Fitting a nanobody to an HxlR family regulator

How does a binder grip a mostly helical surface where aromatic rings and small alanines lie beside charged side chains? It has to cover the nonpolar parts while leaving the polar groups either a partner or access to water. That is the problem posed by this site on an HxlR family transcriptional regulator from Halobacteria.

The target sequence: MNRSDETESPQTPEQSTAAPPDLDSHAVVEAHLDLLDDVPHIDETPEELHTTVCELLDLVTNAHAMAILYFLFCERRPVRFNELEDATGATPKVLSERLTELTDAELVSRHSYDEIPPHVEYEPTQKAKELDPAFQFLYAWAARYDLD

The starting nanobody: EVQLVESGGGLVQPGGSLRLSCAASGFKFSNFELYWVRQAPGKGLEWVATILPFLNVTYYVDSVKGRFTISRDNAKKSLYLQMNSLRAEDTAVYYCARALLPFHGDYRSVDNVAYRGQGTLVTVSS

In silico complex, binder last:
């Protein structure tokens, strides 16, 4: 009982029986918009929200930052430093810097296991996972439009 | 319009090799993960391999690991599947495929495949 309060009770959104291929894209976008509509009153000023969004964009546009997050979402398991190095092509110095920045921003969790030899693994946080629909929306937008 | 056109299929003896090609148009090729999937006679669609955009990452179904290599050439907007050490079980129509959206999470199944070509037949037989 303690783990399930009444918030698990399901407000099933209005049901549609729409067909699959474009449904998956539209369903993701519509679910994302519905979450925004359900957000309680926000205490931050518009300027503070704008600053936070800009700080996020600065962080994720640094070299390899999006690639790191993308790979972590793809793997669905904790991964080691060398796996990230191989996947992204980043040098160890750049990768270490990005991982530190992403960990400090709480977008990535770093786990150090008490073993001999010790090993370290990385995975996305819940905070980062909540950004995934927004990133998918940006990629959907970029699939429709050019900036040149 | 998204278009995917496969070629390179044919008849080959067990142990032989083939290279499949897929010409793509109508979308920003380099931005999408791309798939090879196949359908053996009388069976459902099976995922074979995936190559991710802008990462050095590929995935393979266990039955083809070490024998098949997926690759892409973004300049030519082309996807390839090098198939070595072919077996009778590899007989299928092979399709080049794309997900609906980039960044879509399950890269090891057919569930996210939204677009595919008409396919190219590979027959592995004595």
């Amino acid at each position: 009982m303690n783990r399930s309060d009444e918030t698990e009770s399901p407000q099933t959104p209005e049901q549609s029986t729409a067909a699959p291929p474009d449904l998956d894209s539209h369903a993701v976008v519509e679910a994302h918009l519905d979450l925004l509509d359900d957000v309680p009153h926000i205490d931050e000023t518009p300027e503070e929200l704008h600053t936070t969004v800009c700080e996020l964009l600065d962080l994720v546009t640094n070299a390899h930052a999006m690639a790191i997050l993308y790979f972590l979402f793809c793997e669905r398991r904790p991964v080691r430093f060398n796996e990230l190095e191989d996947a992204t092509g980043a040098t160890p110095k750049v990768l270490s810097e990005r991982l530190t920045e992403l960990t400090d921003a709480e977008l990535v969790s770093r786990h150090s296991y008490d073993e001999i030899p010790p090993h370290v693994e990385y995975e996305p946080t819940q905070k980062a996972k909540e950004l995934d629909p927004a990133f998918q929306f940006l990629y959907a937008w970029a699939a429709r439009y050019d900036l040149d | 319009e998204v278009q995917l056109v496969e070629s390179g299929g044919g008849l080959v003896q067990p142990g032989g090799s083939l290279r499949l090609s897929c010409a793509a148009s109508g979308f920003k090729f380099s931005n999408f993960e791309l798939y090879w999937v196949r359908q053996a006679p009388g069976k459902g669609l099976e995922w074979v391999a995936t190559i991710l955009p802008f990462l050095n990452v590929t995935y393979y179904v266990d039955s083809v690991k070490g024998r098949f290599t997926i690759s892409r050439d973004n300049a030519k907007k082309s996807l390839y599947l090098q198939m070595n050490s072919l077996r009778a079980e590899d007989t299928a129509v092979y399709y080049c495929a794309r997900a609906l959206l980039p960044f879509h999470g399950d890269y090891r199944s057919v569930d996210n495949v939204a677009y595919r070509g008409q396919g190219t037949l590979v027959t592995v037989s004595s």

Residues are numbered sequentially along each chain, without an antibody numbering scheme, and the nanobody's binding loops are called CDR1, CDR2 and CDR3. Each mutant is made from the best design so far and compared with it. All structures and outcomes here are computed, and none has been checked by experiment.

What happens with V to I at position 57, in CDR2, together with L to I at position 101, in CDR3?

Prediction: The pair is expected to hurt. Binder V57 rests against target F71 and A87, and binder L101 against target A140. The mutant cannot be placed reliably, so contacts do not explain the loss, and neither mutation can be blamed alone. The starting design stays.

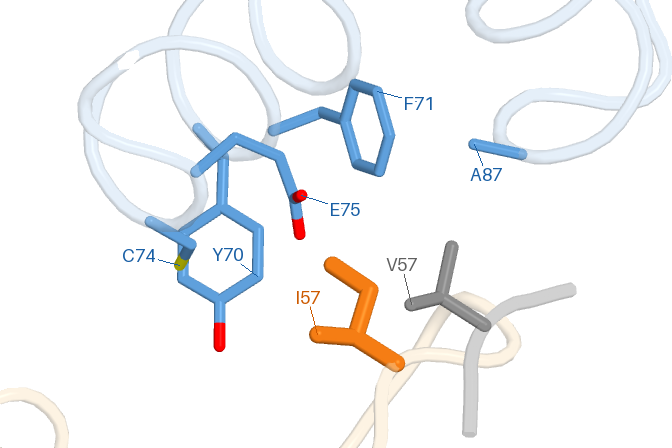
V to I at position 57 near target Y70, F71 and A87, with the old side chain gray, the new one orange and target residues blue. These views use one predicted model apiece and draw its polar contacts as dashes; some don't hold up in repeat predictions, and the text doesn't count them.

What about N to F at position 56, in CDR2?

Prediction: Modelled binding is weaker. Binder N56 hydrogen bonds to the backbone of target D86, while its own backbone pairs with that of target A87. The mutant's pose is uncertain, but a phenyl ring cannot replace an amide's hydrogen bonding, which may matter here.

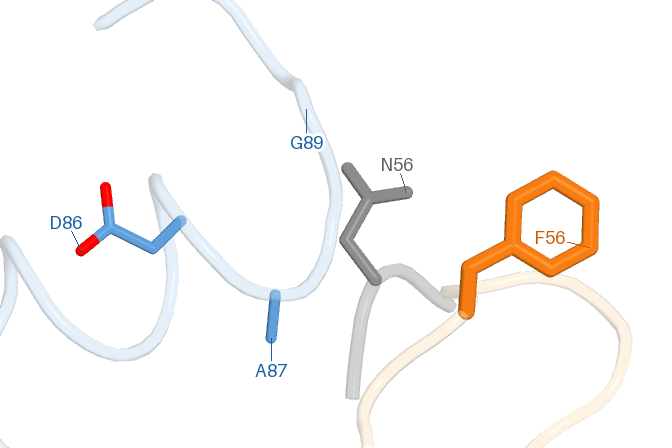
N to F at position 56, laid onto the earlier pose, with target D86, A87 and G89.

How does N to L at position 31, in CDR1, fare?

Prediction: The predicted effect is positive. Binder N31 has no lasting contact with the target, whereas L31 lies against target A143. A nonpolar side chain probably covers the alanine's methyl group better than an amide does. L31 is carried forward.

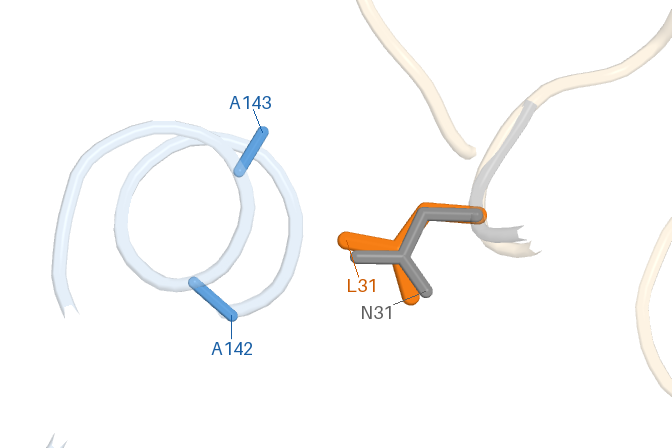
N to L at position 31, the old binder laid onto the new pose, with target A142 and A143.

Suppose we combine L to V at position 55, in CDR2, with L to Q at position 100, in CDR3. What follows?

Prediction: This mutant is more likely to bind, by the model. Binder V55 keeps leucine's contacts with target A67 and Y70 and trades F71 and T88 for A87. Binder L100 has no consistent partner, while Q100 just brushes target P21, D22 and L23. A neater fit at 55 or a more polar surface at 100 could be responsible, and both mutations are carried forward.

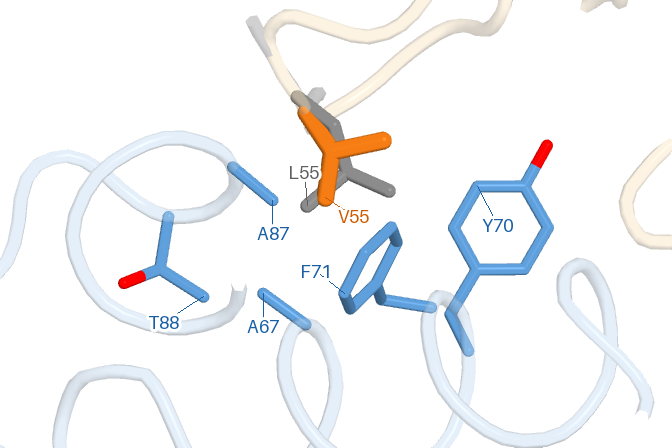
L to V at position 55, among target A67, Y70, F71, A87 and T88.

What does E to R at position 33, in CDR1, do?

Prediction: Computed affinity is lower. Binder E33 hydrogen bonds to target Y70, which R33 only grazes. The pose moves, and binder N56 loses its bond to the backbone of target D86. A carboxylate seems a better partner for this tyrosine's hydroxyl than the longer, positive arginine.

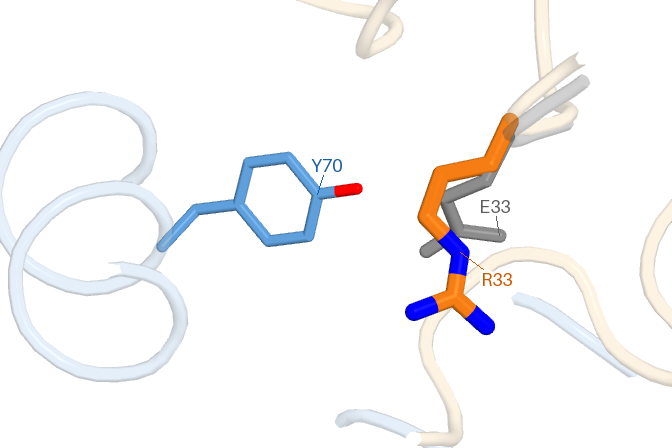
E to R at position 33, beside target Y70.

And V to Y at position 55, in CDR2?

Prediction: The predicted effect is strongly negative. Binder V55 sits among target A67, Y70 and A87. No dependable pose emerges for Y55, so it is only an inference that the large ring overfills this space.

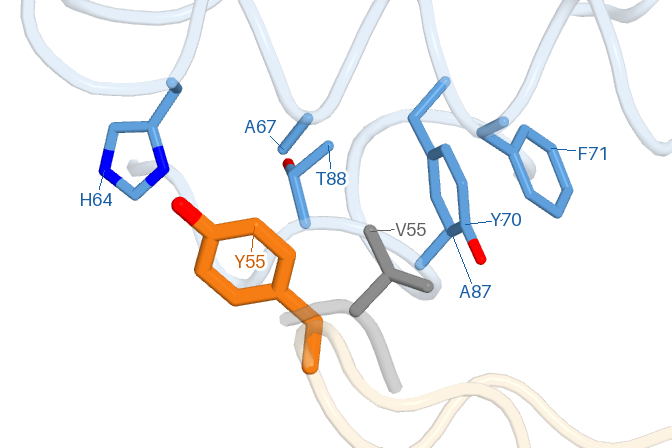
V to Y at position 55, with target H64, A67, Y70, F71 and A87.

What if V to Y at position 55 comes with P to D at position 53, in the same loop?

Prediction: By the model, this mutant is far less likely to bind. Binder P53, like V55, leans on target Y70, and aspartate puts a charge in place of its nonpolar ring. The new contacts cannot be read with confidence. Since Y55 alone already ranks far lower, the share of D53 is unknown.

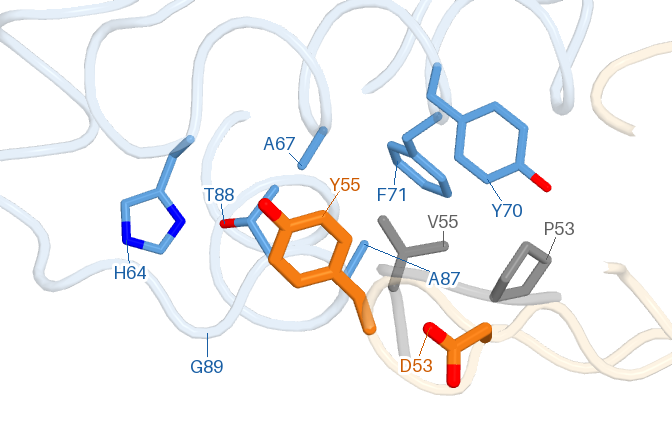
V to Y at position 55 and P to D at position 53, laid onto the earlier pose near target A67, Y70, F71 and A87.

How does V to I at position 55 compare?

Prediction: Predicted affinity is about the same. Binder I55 keeps target A67, Y70 and A87 and adds F71, but the pose shifts and binder E33 loses its hydrogen bond to target Y70. The gain and the loss may cancel. The best design so far keeps V55.

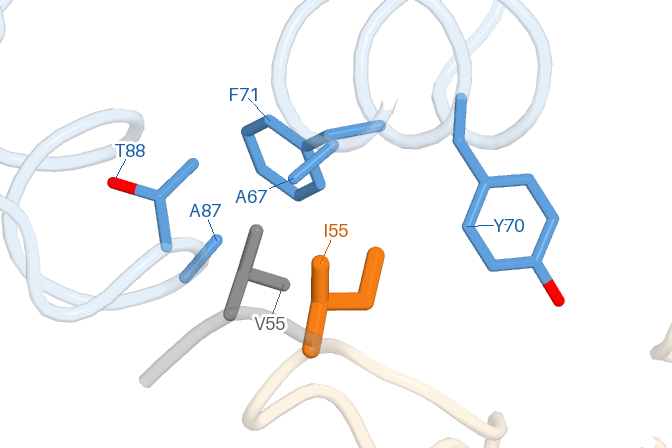
V to I at position 55, among target A67, Y70, F71 and A87.

What would you expect from Y to P at position 107, in CDR3?

Prediction: The mutation is expected to help. Both residues touch target C74, but the pose changes. Binder L101 picks up target A140, the backbone of binder F103 bonds to target Q136, and binder D106 meets target R76. Meanwhile, binder N56 loses its bond to target D86, and binder P102 leaves target A140. Proline restricts the backbone and may favor a loop shape that fits better overall. P107 joins the best design so far.

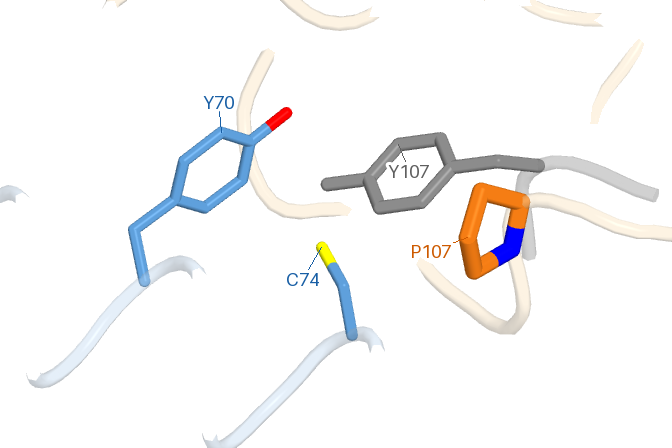
Y to P at position 107, with target Y70 and C74.

Next door in CDR3, what comes of R to Y at position 108?

Prediction: Binding is predicted to weaken. Binder R108 hydrogen bonds to the backbone of target C74 and E75, despite the like charge of target R76 nearby. Y108 hardly reaches C74. In the altered pose binder D106 gains a salt bridge with target R76, but binder L101 leaves target A140 and binder F103 loses its bond to target Q136. Arginine's hydrogen bonds appear to outweigh the repulsion.

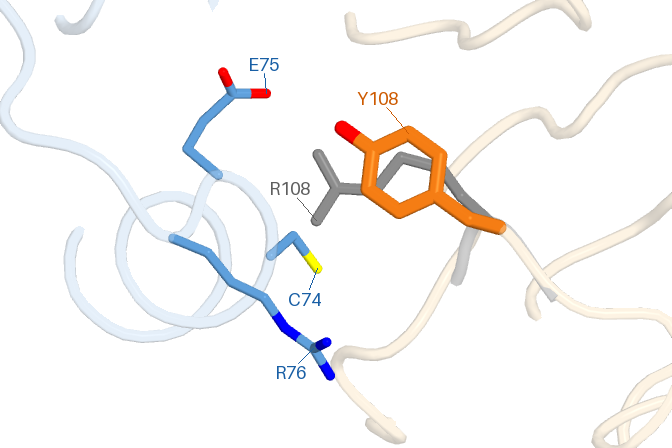
R to Y at position 108, with target C74, E75 and R76.

What if R to Y at position 108 is joined by F to N at position 103, also in CDR3?

Prediction: Together they have a negative predicted effect. Binder F103 nestles among target M66, Y70, F73 and Y139, of which N103 keeps only the tyrosines, and its backbone bond to target Q136 goes. Binder Y108 lies against target R76 without arginine's hydrogen bonds. Thinner packing at 103 plausibly contributes, but Y108 also ranks lower by itself.

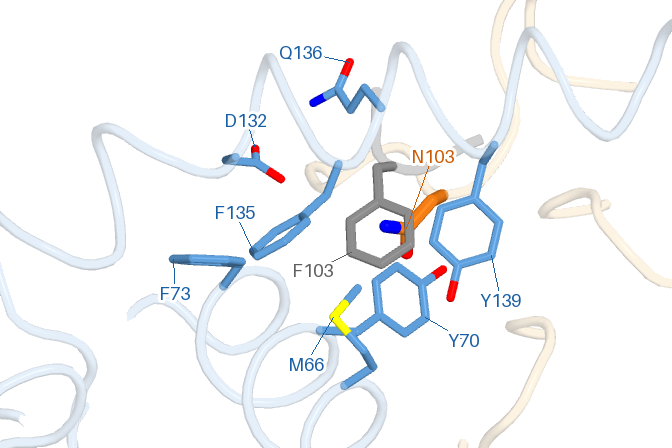
F to N at position 103, with target M66, Y70, F73, Q136 and Y139.

Back in CDR1, what about L to I at position 31?

Prediction: Little changes in predicted binding. In the best design so far, binder L31 lightly touches target A142 and A143, while I31 settles on A143. Either aliphatic shape seems adequate for this patch, and L31 stays.

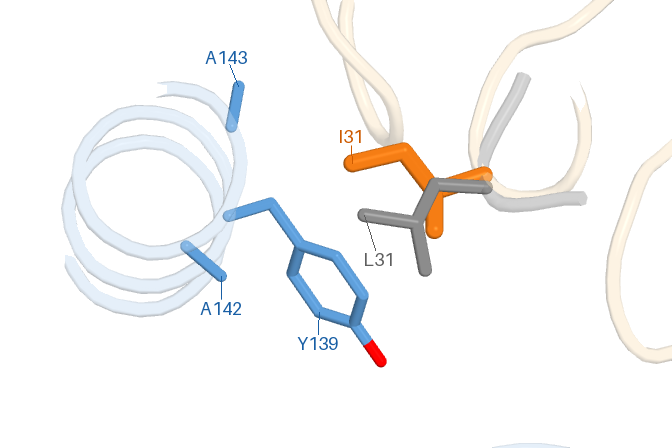
L to I at position 31, near target Y139, A142 and A143.

How does the binder respond to F to K at position 54, in CDR2, plus R to W at position 108, in CDR3?

Prediction: Its computed affinity is far lower. Binder F54 lies against target Y70 and Y139, and binder R108 bonds to the backbone of target C74 and E75. The mutant has no trustworthy pose. Putting a charge against aromatic rings and removing arginine's hydrogen bond donors could both be costly, but their effects cannot be separated.

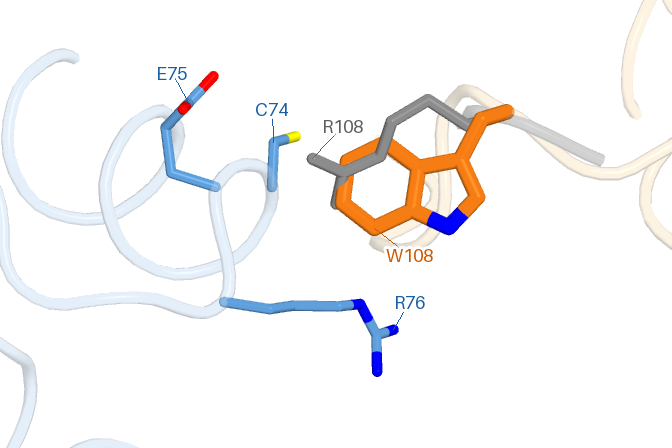
R to W at position 108, laid onto the earlier pose, with target C74, E75 and R76.

What does D to P at position 106, in CDR3, bring?

Prediction: It is expected to hurt. Binder D106 rests on target R76, which P106 scarcely touches. As the pose shifts, binder P102 replaces L101 on target A140, and hydrogen bonds are lost from binder F103 to target Q136 and from binder R108 to target C74. The constraint that suits position 107 may bend the loop unfavorably here.

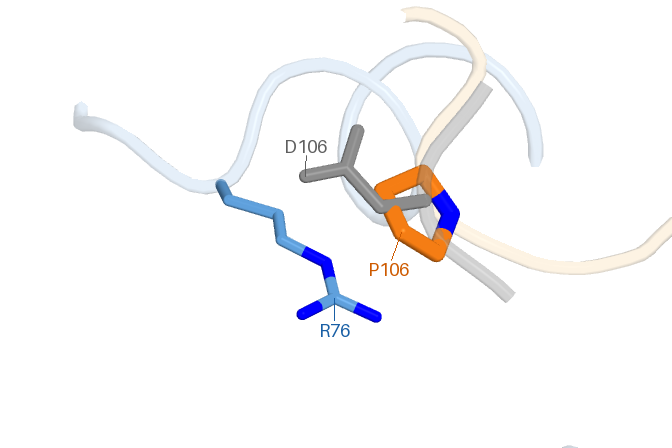
D to P at position 106, beside target R76.

And F to Y at position 103, in the same loop?

Prediction: The predicted effect is roughly neutral. Binder F103 contacts target M66, Y70, F73 and Y139, whereas Y103 lies against target Q136 in a shifted pose. The contacts do not explain why so different an arrangement ranks about the same. F103 is retained.

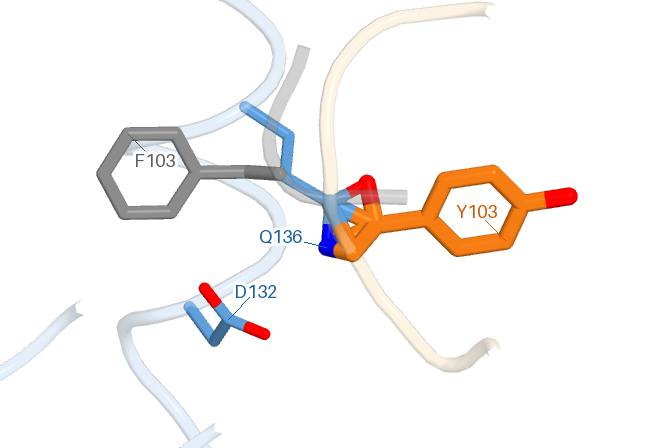
F to Y at position 103, the old binder laid onto the new pose, with target D132 and Q136.

What happens in CDR1 with K to F at position 28 and L to Y at position 31?

Prediction: Modelled binding is much weaker. Binder K28 forms a salt bridge with target D146, hydrogen bonds to the backbone of target A142 and Y145, and lies along A142 and A143, which binder L31 also brushes. Neither new ring holds a steady contact. Losing the lysine's charged tip is a likely cause, though Y31 may contribute.

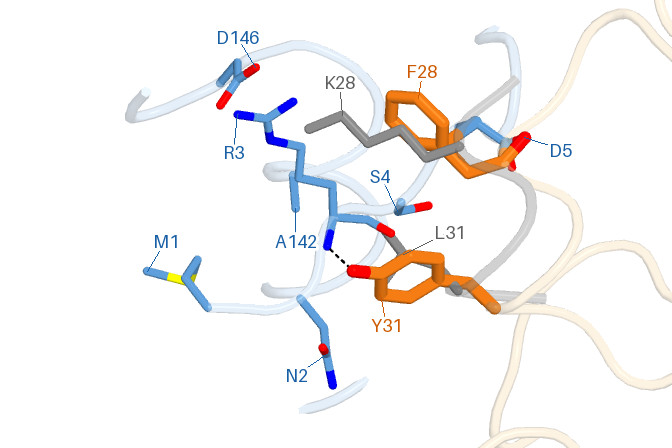
K to F at position 28 and L to Y at position 31, with target M1 through D5, A142 and D146.

How does P to W at position 53, in CDR2, fare?

Prediction: The model makes this mutant less likely to bind. Where binder P53 rests on target Y70, W53 hydrogen bonds to it and reaches target Y139. Binder F54 exchanges Y139 for target M66 and A67, and binder V55 gains target F71. Displacing F54 or losing proline's hold on the loop may cost more than the new contacts return.

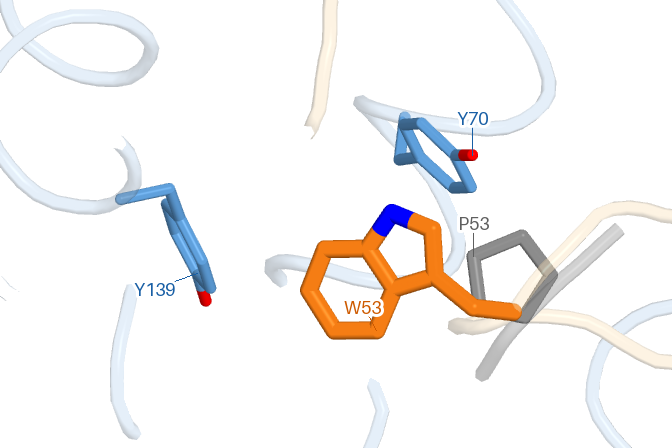
P to W at position 53, with target Y70 and Y139.

The best design overall carries N to L at position 31, L to V at position 55, L to Q at position 100 and Y to P at position 107. Its predicted binding is far stronger than that of the start, and its interface is modelled with confidence.

Its sequence: EVQLVESGGGLVQPGGSLRLSCAASGFKFSLFELYWVRQAPGKGLEWVATILPFVNVTYYVDSVKGRFTISRDNAKKSLYLQMNSLRAEDTAVYYCARAQLPFHGDPRSVDNVAYRGQGTLVTVSS

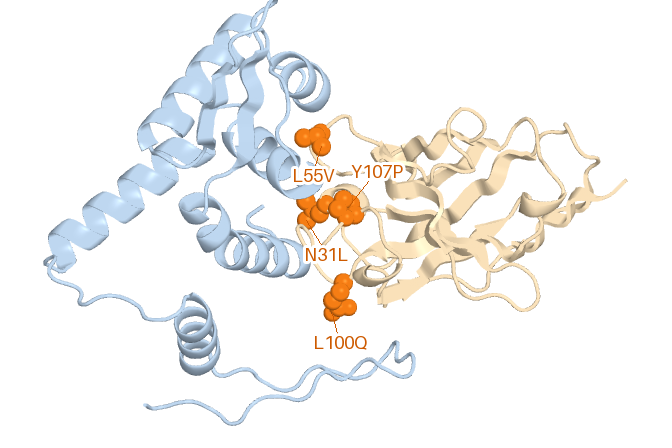
The whole final complex, with the target pale blue, the binder pale orange and the side chains that differ from the start as orange spheres.

So what does this target want from a binder? At the center, the predictions favor nonpolar cover for target Y70, Y139 and their neighbors, supplied by binder L52, P53, F54, V57, P102 and an aromatic ring at 103. They favor a modest aliphatic side chain at binder position 55, V or I, and another at 31, L or I, facing target A143.

Around that center, they favor polar groups with specific partners: binder K28 for target D146, E33 for target Y70, N56 for the target backbone at A87, and R108 for the target backbone at C74 and E75. Proline is favored at binder position 107, perhaps for the loop shape it allows. The case for K28, F54 and V57 rests on contacts and paired mutations, and that for L52 and P102 on contacts alone.

The predictions argue against large rings at binder positions 53, 55, 56 and 108, charge reversal at 33 and proline at 106. On this surface, they favor side chains that fit the space available and preserve the hydrogen bonds around them.